Interviewer: Which surface of the target does this binder cover?

Designer: A helical face of a bacterial HPt domain-containing protein, where hydrophobic side chains lie among polar and charged ones. The binder is a nanobody. Every structure and binding outcome here is predicted, and none is measured.

Interviewer: The target sequence is: MDAPNSLTVLDRDQLRDITMDDDSLMREILSVLVDDTRRQMELLDSAIRDQDVTRCMRLAHYSKGACANVGANSAAAILKDIESKASNREFHACEAALGRLGQEMELLRSAAIAL

The starting nanobody is: QLQLVETGGGLVKPGGSLRLSCVVSGFTGLLYFDAWVRQAPGKELEWVSDIWNIGYDKYYADSVKGRFTISTDNAKNTLYLQMSSLKPEDTAVYYCARYVLGPGGSLDYWGQGTQVTVSS

Predicted structure:
């Protein structure tokens, strides 16, 4: 059992700070992020199937940074886990974590709607 | 067409400093990430740092934290990487990249790279 995850789906204060509390811009940035991350997940799924360690780590690293920048800290943590698992050639674990990331993207989309 | 041109590379002694610049020209979308990526001889690409065009939050690889600083000058459409306390391990070709996020997808644009050599 892993330690409790204290990270939120969305750090709303962080997102509000970078958008100067503009609700419309906050929603747009989250929408673009979710769409971009889903596209990266397709590439990541392919890299996992190909057992391409370098490509998995590069894709995960990029999306991790993107998510962290907008306050999607739980998604960033999942991507960090994918990066780590890929470096150890634990591709089955990468696949499972990718599933969790998909669920996280749905939570982010819901958070964007609630703004 | 969006073009990126890196400058500022060169030969520097260990402990020295360099400032890399990446001038971006052409159409830029609303939302983008700018990144510095390096490749040391015989090694894979390593993501060094990135910065979001809104909010200016920054990310650094563990290998460069505390020594490198990413920044932008939006008026000049220029991305910077200030490198301090340089080590021989920082020897690499440094690329800037802009990852443009848009409704129809995302596209990445890369410069040609600039060589940084840290040697006595």
């Amino acid at each position: 059992m892993d330690a409790p995850n204290s990270l939120t789906v969305l750090d709303r204060d962080q997102l509000r700070d970078i958008t100067m509390d503009d609700d419309s811009l906050m929603r747009e940035i989250l929408s673009v992020l979710v769409d971009d991350t889903r596209r990266q997940m397709e590439l990541l799924d392919s890299a996992i199937r190909d057992q391409d360690v370098t490509r998995c780590m590069r894709l995960a690293h990029y999306s991790k940074g993107a998510c962290a920048n907008v306050g999607a800290n739980s998604a960033a943590a999942i991507l960090k886990d994918i990066e780590s698992k890929a470096s150890n050639r634990e591709f089955h674990a990468c696949e499972a974590a990718l599933g969790r990331l998909g669920q996280e993207m749905e939570l982010l989309r819901s958070a964007a709607i609630a703004l | 067409q969006l073009q990126l041109v890196e400058t500022g590379g060169g030969l520097v002694k260990p402990g020295g400093s360099l400032r890399l610049s990446c001038v971006v020209s052409g159409f830029t979308g609303l939302l983008y990430f700018d990144a510095w990526v390096r490749q040391a001889p015989g090694k894979e690409l390593e993501w060094v740092s990135d910065i979001w065009n809104i909010g200016y939050d920054k990310y650094y690889a563990d290998s460069v934290k505390g020594r490198f600083t990413i920044s932008t000058d939006n008026a000049k459409n220029t991305l910077y990487l200030q490198m301090s306390s340089l080590k021989p391990e920082d020897t690499a070709v440094y690329y800037c990249a802009r990852y443009v996020l848009g409704p129809g997808g995302s596209l990445d644009y890369w410069g040609q790279g600039t060589q940084v050599t840290v040697s006595s």

How do they meet?

Designer: Numbering runs sequentially along each chain, without an antibody scheme. The binder's Phe33, in CDR1, rests on target Tyr62, and framework Trp47 on Arg58. CDR2 covers target Ile18, His61 and Asn69, while CDR3 reaches Val32, Asp36, Gln40 and Tyr62. Each mutant is compared with the baseline, the best binder so far.

Interviewer: Does D57H make the binder stick better?

Designer: No, predicted binding is worse. The binder's Asp57, in CDR2, has no steady target contact, and with histidine the complex cannot be modelled reliably. The contacts don't explain the loss.

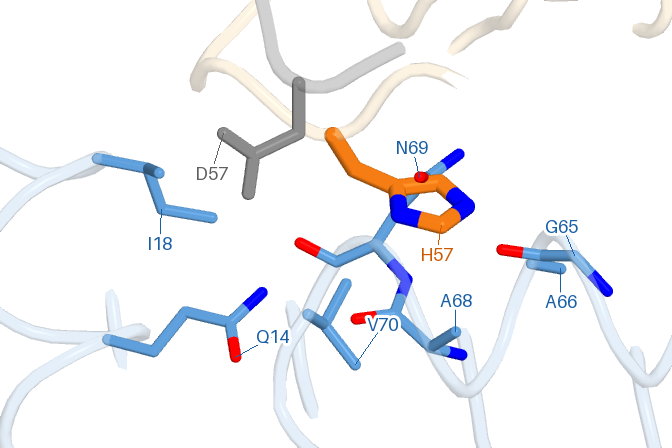
D57H laid onto the earlier pose, with the old side chain gray, the new one orange and target residues, including Ala68 and Asn69, blue. These views use one predicted model apiece and draw its polar contacts as dashes; the text counts only contacts that most of the models share.

Interviewer: What happens to binding in the L31F/G102T mutant?

Designer: It likely goes up, making this the baseline. In CDR1, Leu31 has no steady partner, whereas phenylalanine lies against target Leu33, Ala66, Asn69 and Val70. In CDR3, position 102 goes from grazing target Arg39 to grazing Val32. This pair alone cannot tell us which mutation helps.

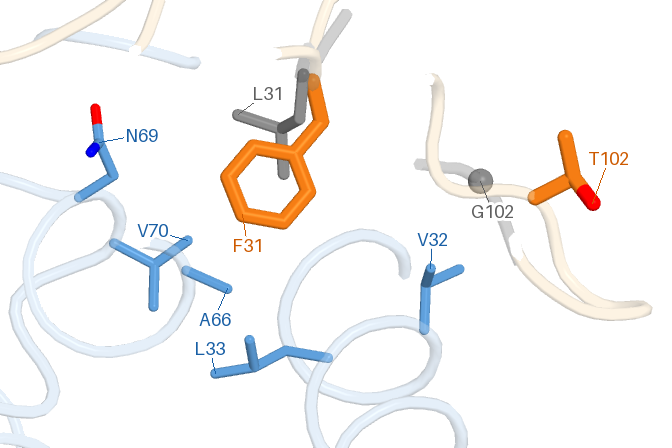
L31F/G102T near target Val32, Leu33, Ala66, Asn69 and Val70, with the old binder laid onto the new pose.

Interviewer: Does D50S/G104L damage the interface?

Designer: Yes, binding likely suffers badly. The binder's Asp50, in CDR2, hydrogen-bonds to target His61, while Gly104 in CDR3 has no regular partner. No dependable pose emerges for the mutant. Serine may be too short for that bond, though leucine could also disturb CDR3.

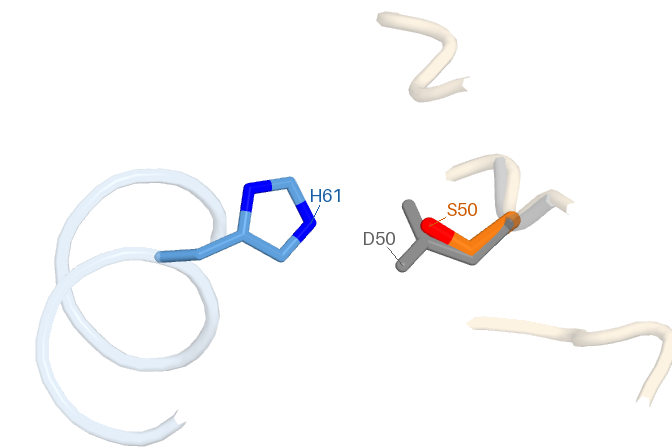
D50S beside target His61, with the mutant laid onto the earlier pose.

Interviewer: Is Y59H bad news for binding?

Designer: Yes, very bad news in the prediction. Tyr59 in CDR2 leans on target His61, and with histidine the binder's placement becomes uncertain. The smaller, more polar ring probably supports that contact less well.

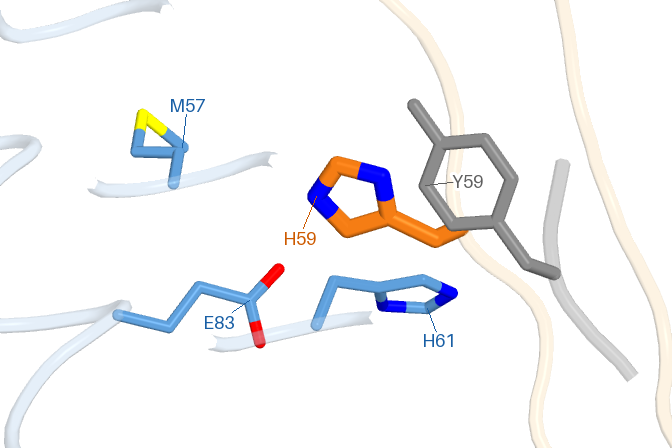
Y59H with target Met57, His61 and Glu83.

Interviewer: Does F31L improve the binder's grip?

Designer: Yes, predicted binding improves, and this becomes the baseline. The binder's Leu31 keeps target Asn69 but gives up phenylalanine's contacts with Leu33, Ala66 and Val70, so broader contact is not necessarily better. Only G102T now separates the baseline from the start, which suggests that threonine supplies the earlier gain.

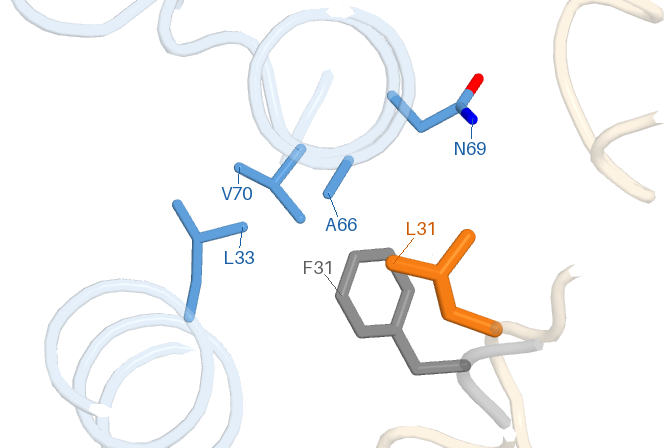
F31L with target Leu33, Ala66, Asn69 and Val70.

Interviewer: How does binding respond to W52Q/L101F?

Designer: It likely drops sharply. Trp52 in CDR2 covers target Tyr62, Gly65 and Ala66, and Leu101 in CDR3 meets Val32 and Leu33. The mutant has no trustworthy pose. Small target residues leave room for a broad ring that glutamine probably cannot replace, but either mutation could be responsible.

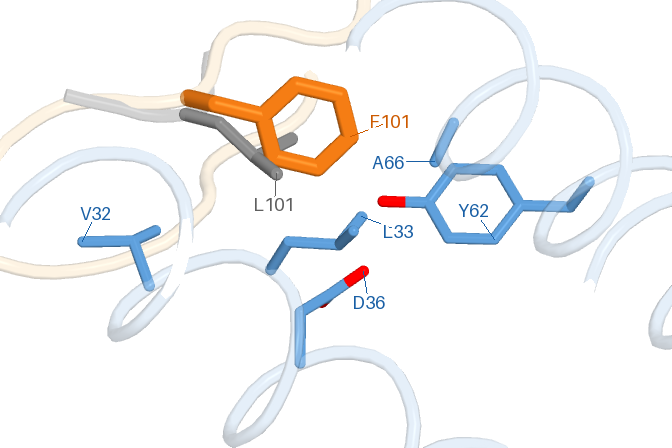
L101F with target Val32, Leu33, Asp36, Tyr62 and Ala66.

Interviewer: Does L30G/L101I harm the interface?

Designer: Yes, binding likely suffers greatly. Leu30 in CDR1 nestles against target Ile18, Thr19 and Ile29, and glycine holds none of them. The binder's Ile101 keeps target Val32 but loses Leu33. Thinner hydrophobic packing at both sites is a plausible cause.

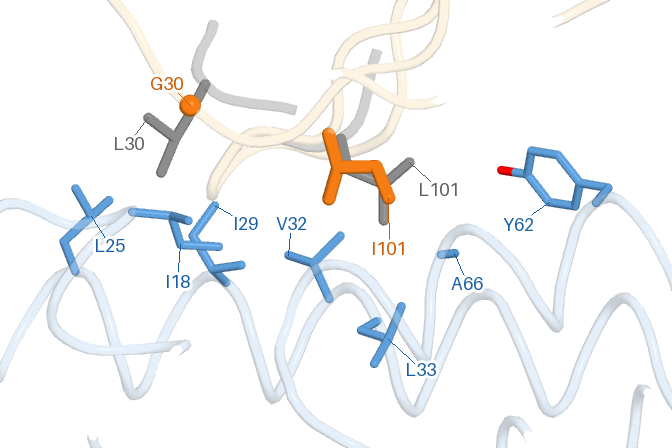
L30G/L101I with target residues including Ile18, Ile29, Val32 and Leu33.

Interviewer: Is D57S/Y99Q bad news?

Designer: Yes, binding is predicted to weaken. In this baseline, the binder's Asp57 forms a salt bridge with target Lys64, whereas serine hydrogen-bonds to Asn69. In CDR3, Tyr99 hydrogen-bonds to target Asp36 and touches Tyr62, while glutamine touches and bonds to Tyr62 alone. The pose also shifts, blurring the cause.

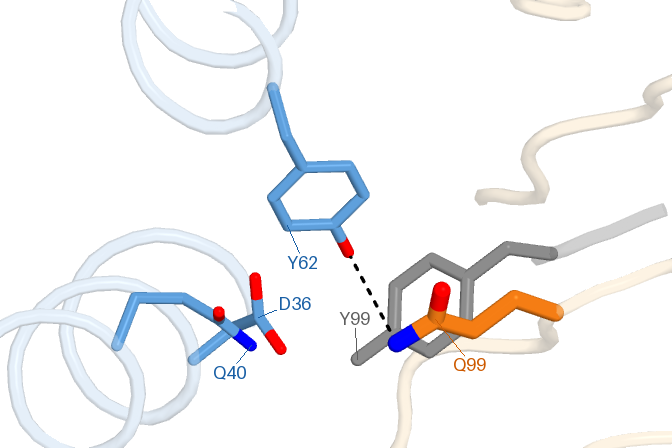
Y99Q with target Asp36, Gln40 and Tyr62.

Interviewer: Does D57L make the binder hold more tightly?

Designer: No, modelled binding is far worse. Leucine cannot form the salt bridge to target Lys64 and only brushes Gly65, Ala68 and Asn69. Although binder Leu30 gains target Glu28, Trp52 loses target Tyr62 and Leu101 loses Val32, so the damage seems to spread.

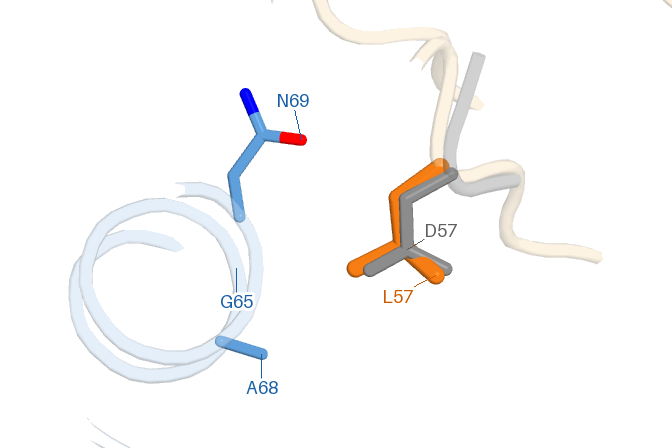
D57L near target Gly65, Ala68 and Asn69, with the old binder laid onto the new pose.

Interviewer: What happens with L30I/F33G?

Designer: Binding likely goes down. The binder's residue 30 trades target Ile18, Thr19 and Ile29 for Leu25, and glycine at 33 gives up the contact with target Tyr62. Removing the ring may leave a gap, but the two effects are not separated.

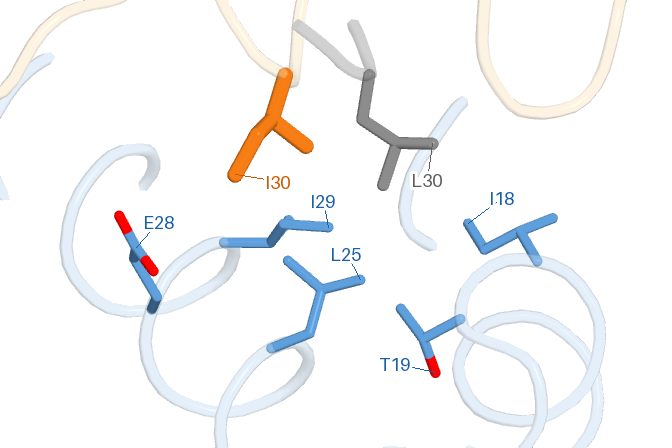
L30I with target Ile18, Thr19, Leu25, Glu28 and Ile29.

Interviewer: Does Y59V/Y99F damage the interface?

Designer: Yes, binding likely suffers heavily. The binder's Val59 still touches target His61, and Leu31 gains Val70, but binder Phe99 holds neither Asp36 nor Tyr62 on the target. The missing hydroxyl could matter, as could the smaller side chain at 59.

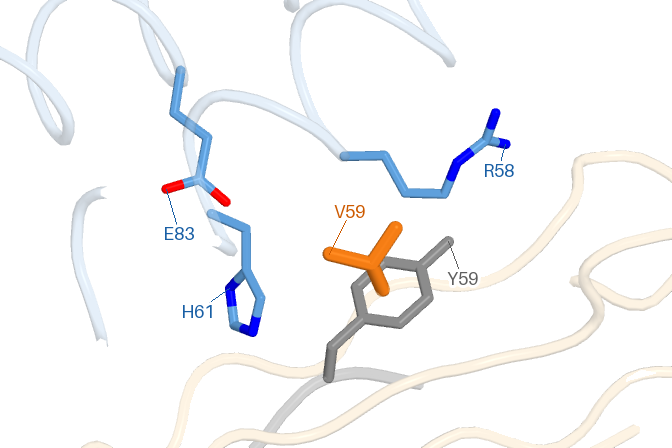
Y59V with target Arg58, His61 and Glu83.

Interviewer: Is L31D/P103W bad news for the binder?

Designer: Yes, predicted binding falls steeply. The binder's Leu31 rests on target Asn69 and Pro103, in CDR3, on Glu28, but the mutant cannot be placed with confidence. A charge near hydrophobic surface may be costly, as may a bulky ring replacing a loop-stiffening proline.

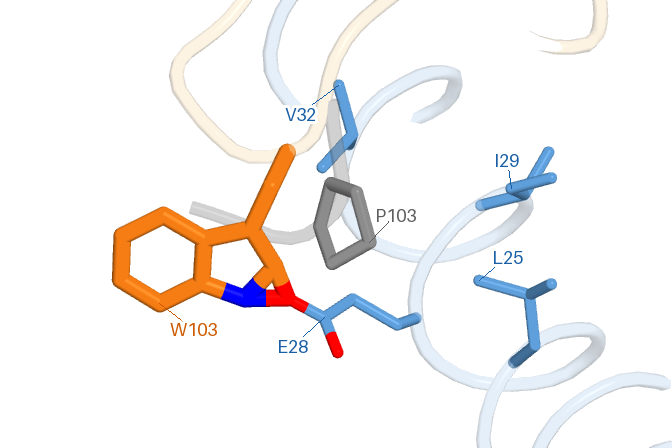
P103W with target Leu25, Glu28, Ile29 and Val32.

Interviewer: Does F33E/D57H make it stick better?

Designer: Yes, binding is predicted to improve, and both mutations enter the baseline. The binder's Glu33 still lies on target Tyr62. His57 exchanges the salt bridge to target Lys64 for packing against Ala68 and Asn69, with a backbone hydrogen bond to Asn69. Binder Leu30 gains target Glu28, and Leu31 and Ile54 both reach target Val70. D57H alone does worse in the starting design, so its value apparently depends on the surrounding sequence.

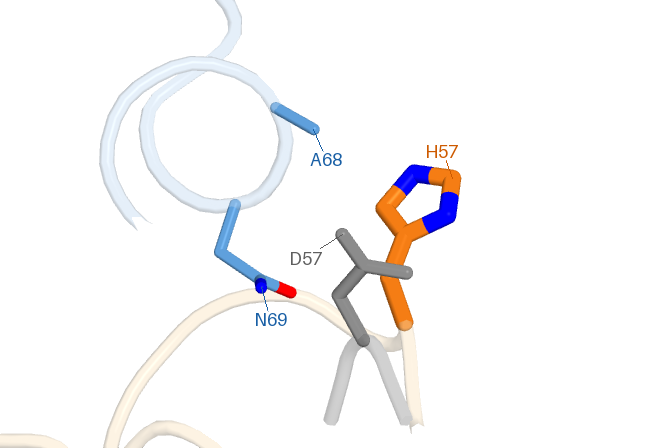
D57H near target Ala68 and Asn69, with the old binder laid onto the new pose.

Interviewer: Where does binding go with H57Y/T102M?

Designer: Likely a long way down. The binder's Tyr57 sits on target Lys64 and Gly65 instead of Ala68 and Asn69, while Met102, like threonine, only skims target Val32. Binder Asp50 gains a salt bridge to target Arg58, but Ile54 loses target Val70 and Tyr56 its backbone bond to Asn69. The larger ring may unseat CDR2.

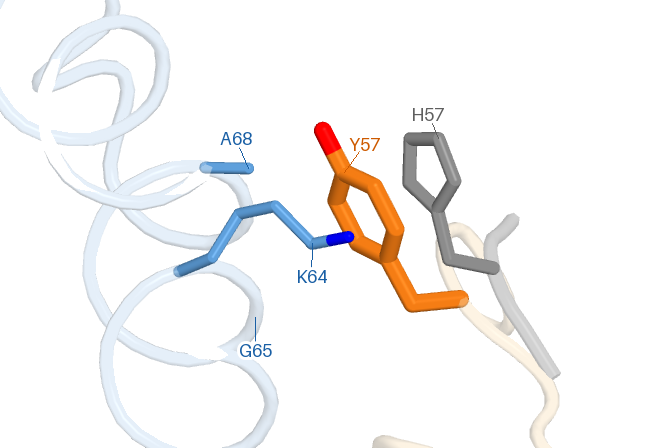
H57Y near target Lys64, Gly65 and Ala68, with the old binder laid onto the new pose.

Interviewer: Does L30I/T102G hurt the interface?

Designer: No, it likely benefits binding and becomes the baseline. The binder's Ile30 keeps target Leu25 and Glu28 and adds Ile29. Gly102 makes a backbone hydrogen bond to target Arg39, though neighbouring Pro103 loses target Val32. Either gain could matter, and since threonine is favored earlier, position 102 may depend on context.

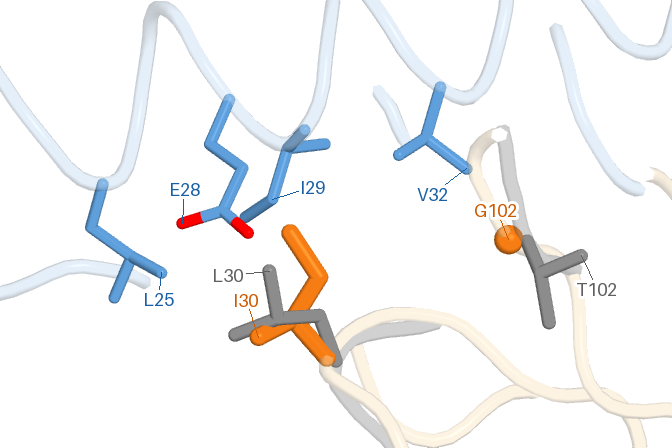
L30I/T102G with target Leu25, Glu28, Ile29 and Val32.

Interviewer: Is G55A/L101F bad news?

Designer: Yes, expected binding is far weaker. In CDR2, Gly55 grazes target Ile18 and Asn69, whereas alanine packs against Asn69 and forms a backbone bond to it. Binder Phe101 adds target Val32 and Ala66 to leucine's Asp36 and Tyr62. But the pose shifts: binder Tyr56 and His57 lose their backbone bonds to target Asn69, and Tyr56 leaves Gln14. The added bulk may push the binder out of register.

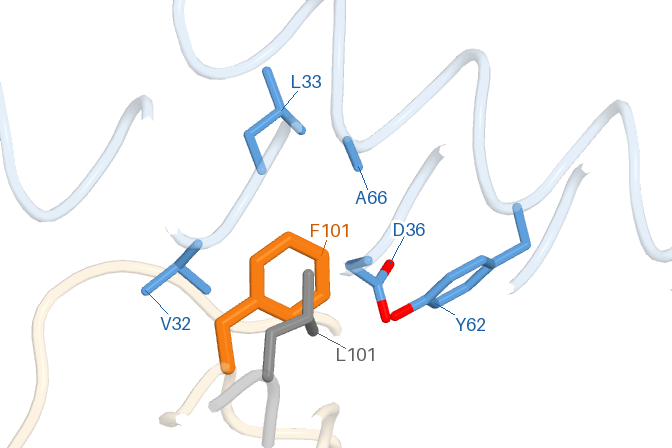
L101F among target Val32, Leu33, Asp36, Tyr62 and Ala66.

Interviewer: Does H57D strengthen binding?

Designer: No, it makes predicted binding far worse. Aspartate loses histidine's hold on target Ala68 and Asn69 without recovering the Lys64 salt bridge. Binder Ile30, Leu31 and Ile54 also lose target Glu28, Val70 and Ile29, respectively. This single mutation shows how much His57 matters in the modelled baseline.

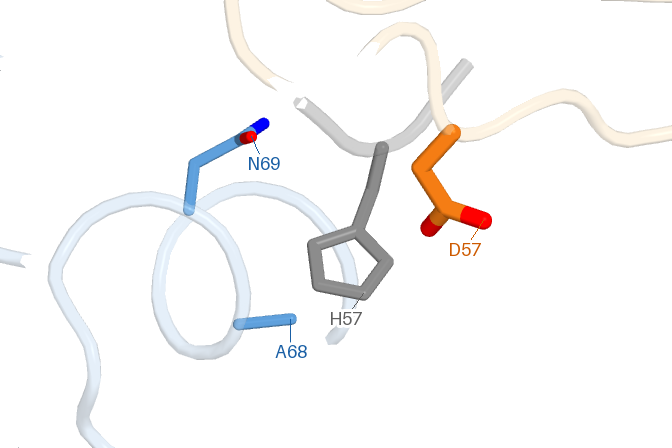
H57D with target Ala68 and Asn69.

Interviewer: What happens to binding with Y99V/L101P?

Designer: It likely goes up, and the pair joins the baseline. The binder's Tyr99 by now only brushes target Tyr62, whereas valine sits against it. Pro101 keeps target Asp36 and swaps Tyr62 for Val32. Binder Ser106 gains hydrogen bonds to target Gln40, Ile30 trades target Leu25 for Val32, and Leu31 loses target Val70. Compact side chains may let CDR3 settle closer.

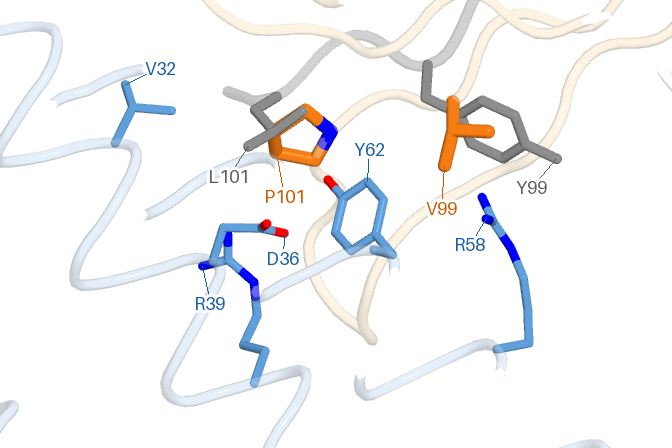
Y99V/L101P with target residues including Val32, Asp36 and Tyr62.

Interviewer: Does E33N/Y56G damage the interface?

Designer: Yes, binding likely suffers severely. The binder's Glu33 forms a salt bridge with target Arg58 and touches Tyr62. Tyr56 in CDR2 covers target Gln14 and Ile18 and hydrogen-bonds to Asp17 and, through the backbone, Asn69. The mutant has no reliable pose, perhaps from losing the charge, the ring or both.

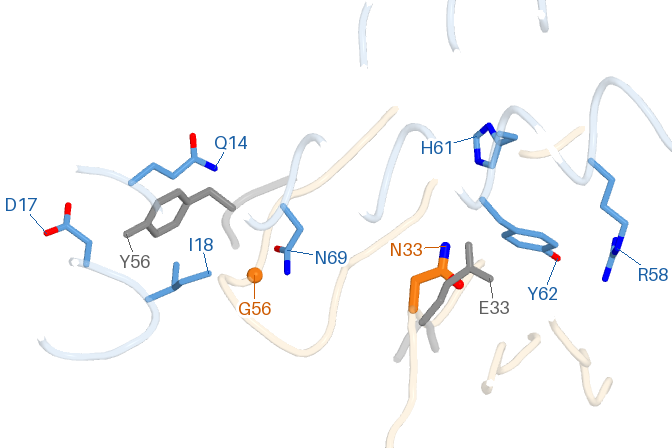
E33N/Y56G with target residues including Gln14, Asp17, Ile18, Arg58 and Tyr62.

Interviewer: Which design comes out best overall?

Designer: The one carrying L30I/F33E/D57H/Y99V/L101P, with a confidently modelled interface and far better predicted binding than the start. Its sequence is: QLQLVETGGGLVKPGGSLRLSCVVSGFTGILYEDAWVRQAPGKELEWVSDIWNIGYHKYYADSVKGRFTISTDNAKNTLYLQMSSLKPEDTAVYYCARVVPGPGGSLDYWGQGTQVTVSS

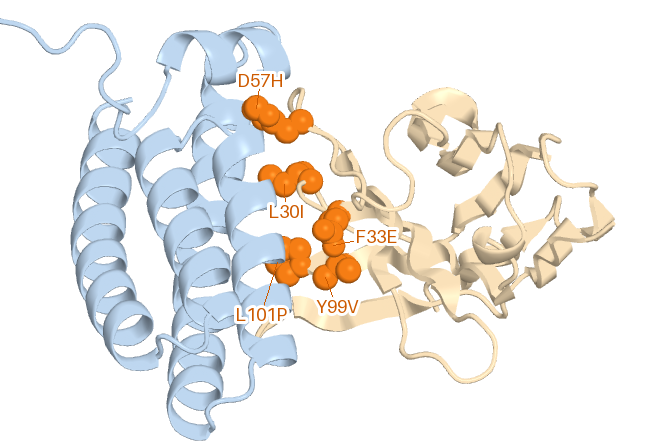
The whole final complex, with the target pale blue, the binder pale orange and side chains that differ from the start as orange spheres.

Interviewer: What does this target want from a binder?

Designer: The predictions favor an aromatic CDR2: Trp52 over target Gly65 and Ala66, Tyr56 over Gln14 and Ile18, and His57 against Ala68 and Asn69, with backbone bonds to Asn69. Binder Tyr59 and Asp50 hold target His61, while acidic Glu33 and framework Trp47 meet target Arg58.

They also favor aliphatic side chains at binder positions 30, 31 and 54, along target Ile18, Ile29, Val32 and Leu33. In CDR3, compact Val99 and Pro101 go with hydrogen bonds from Gly102 and Ser106 to target Arg39 and Gln40.

They disfavor histidine at binder position 59 and, in the later background, aspartate at 57. Paired mutants also argue, less directly, against stripping the rings from 52 or 56, glycine at 30 or 33, and phenylalanine at 101. Extra local contacts seem worth little when they cost CDR2 its existing backbone bonds to target Asn69.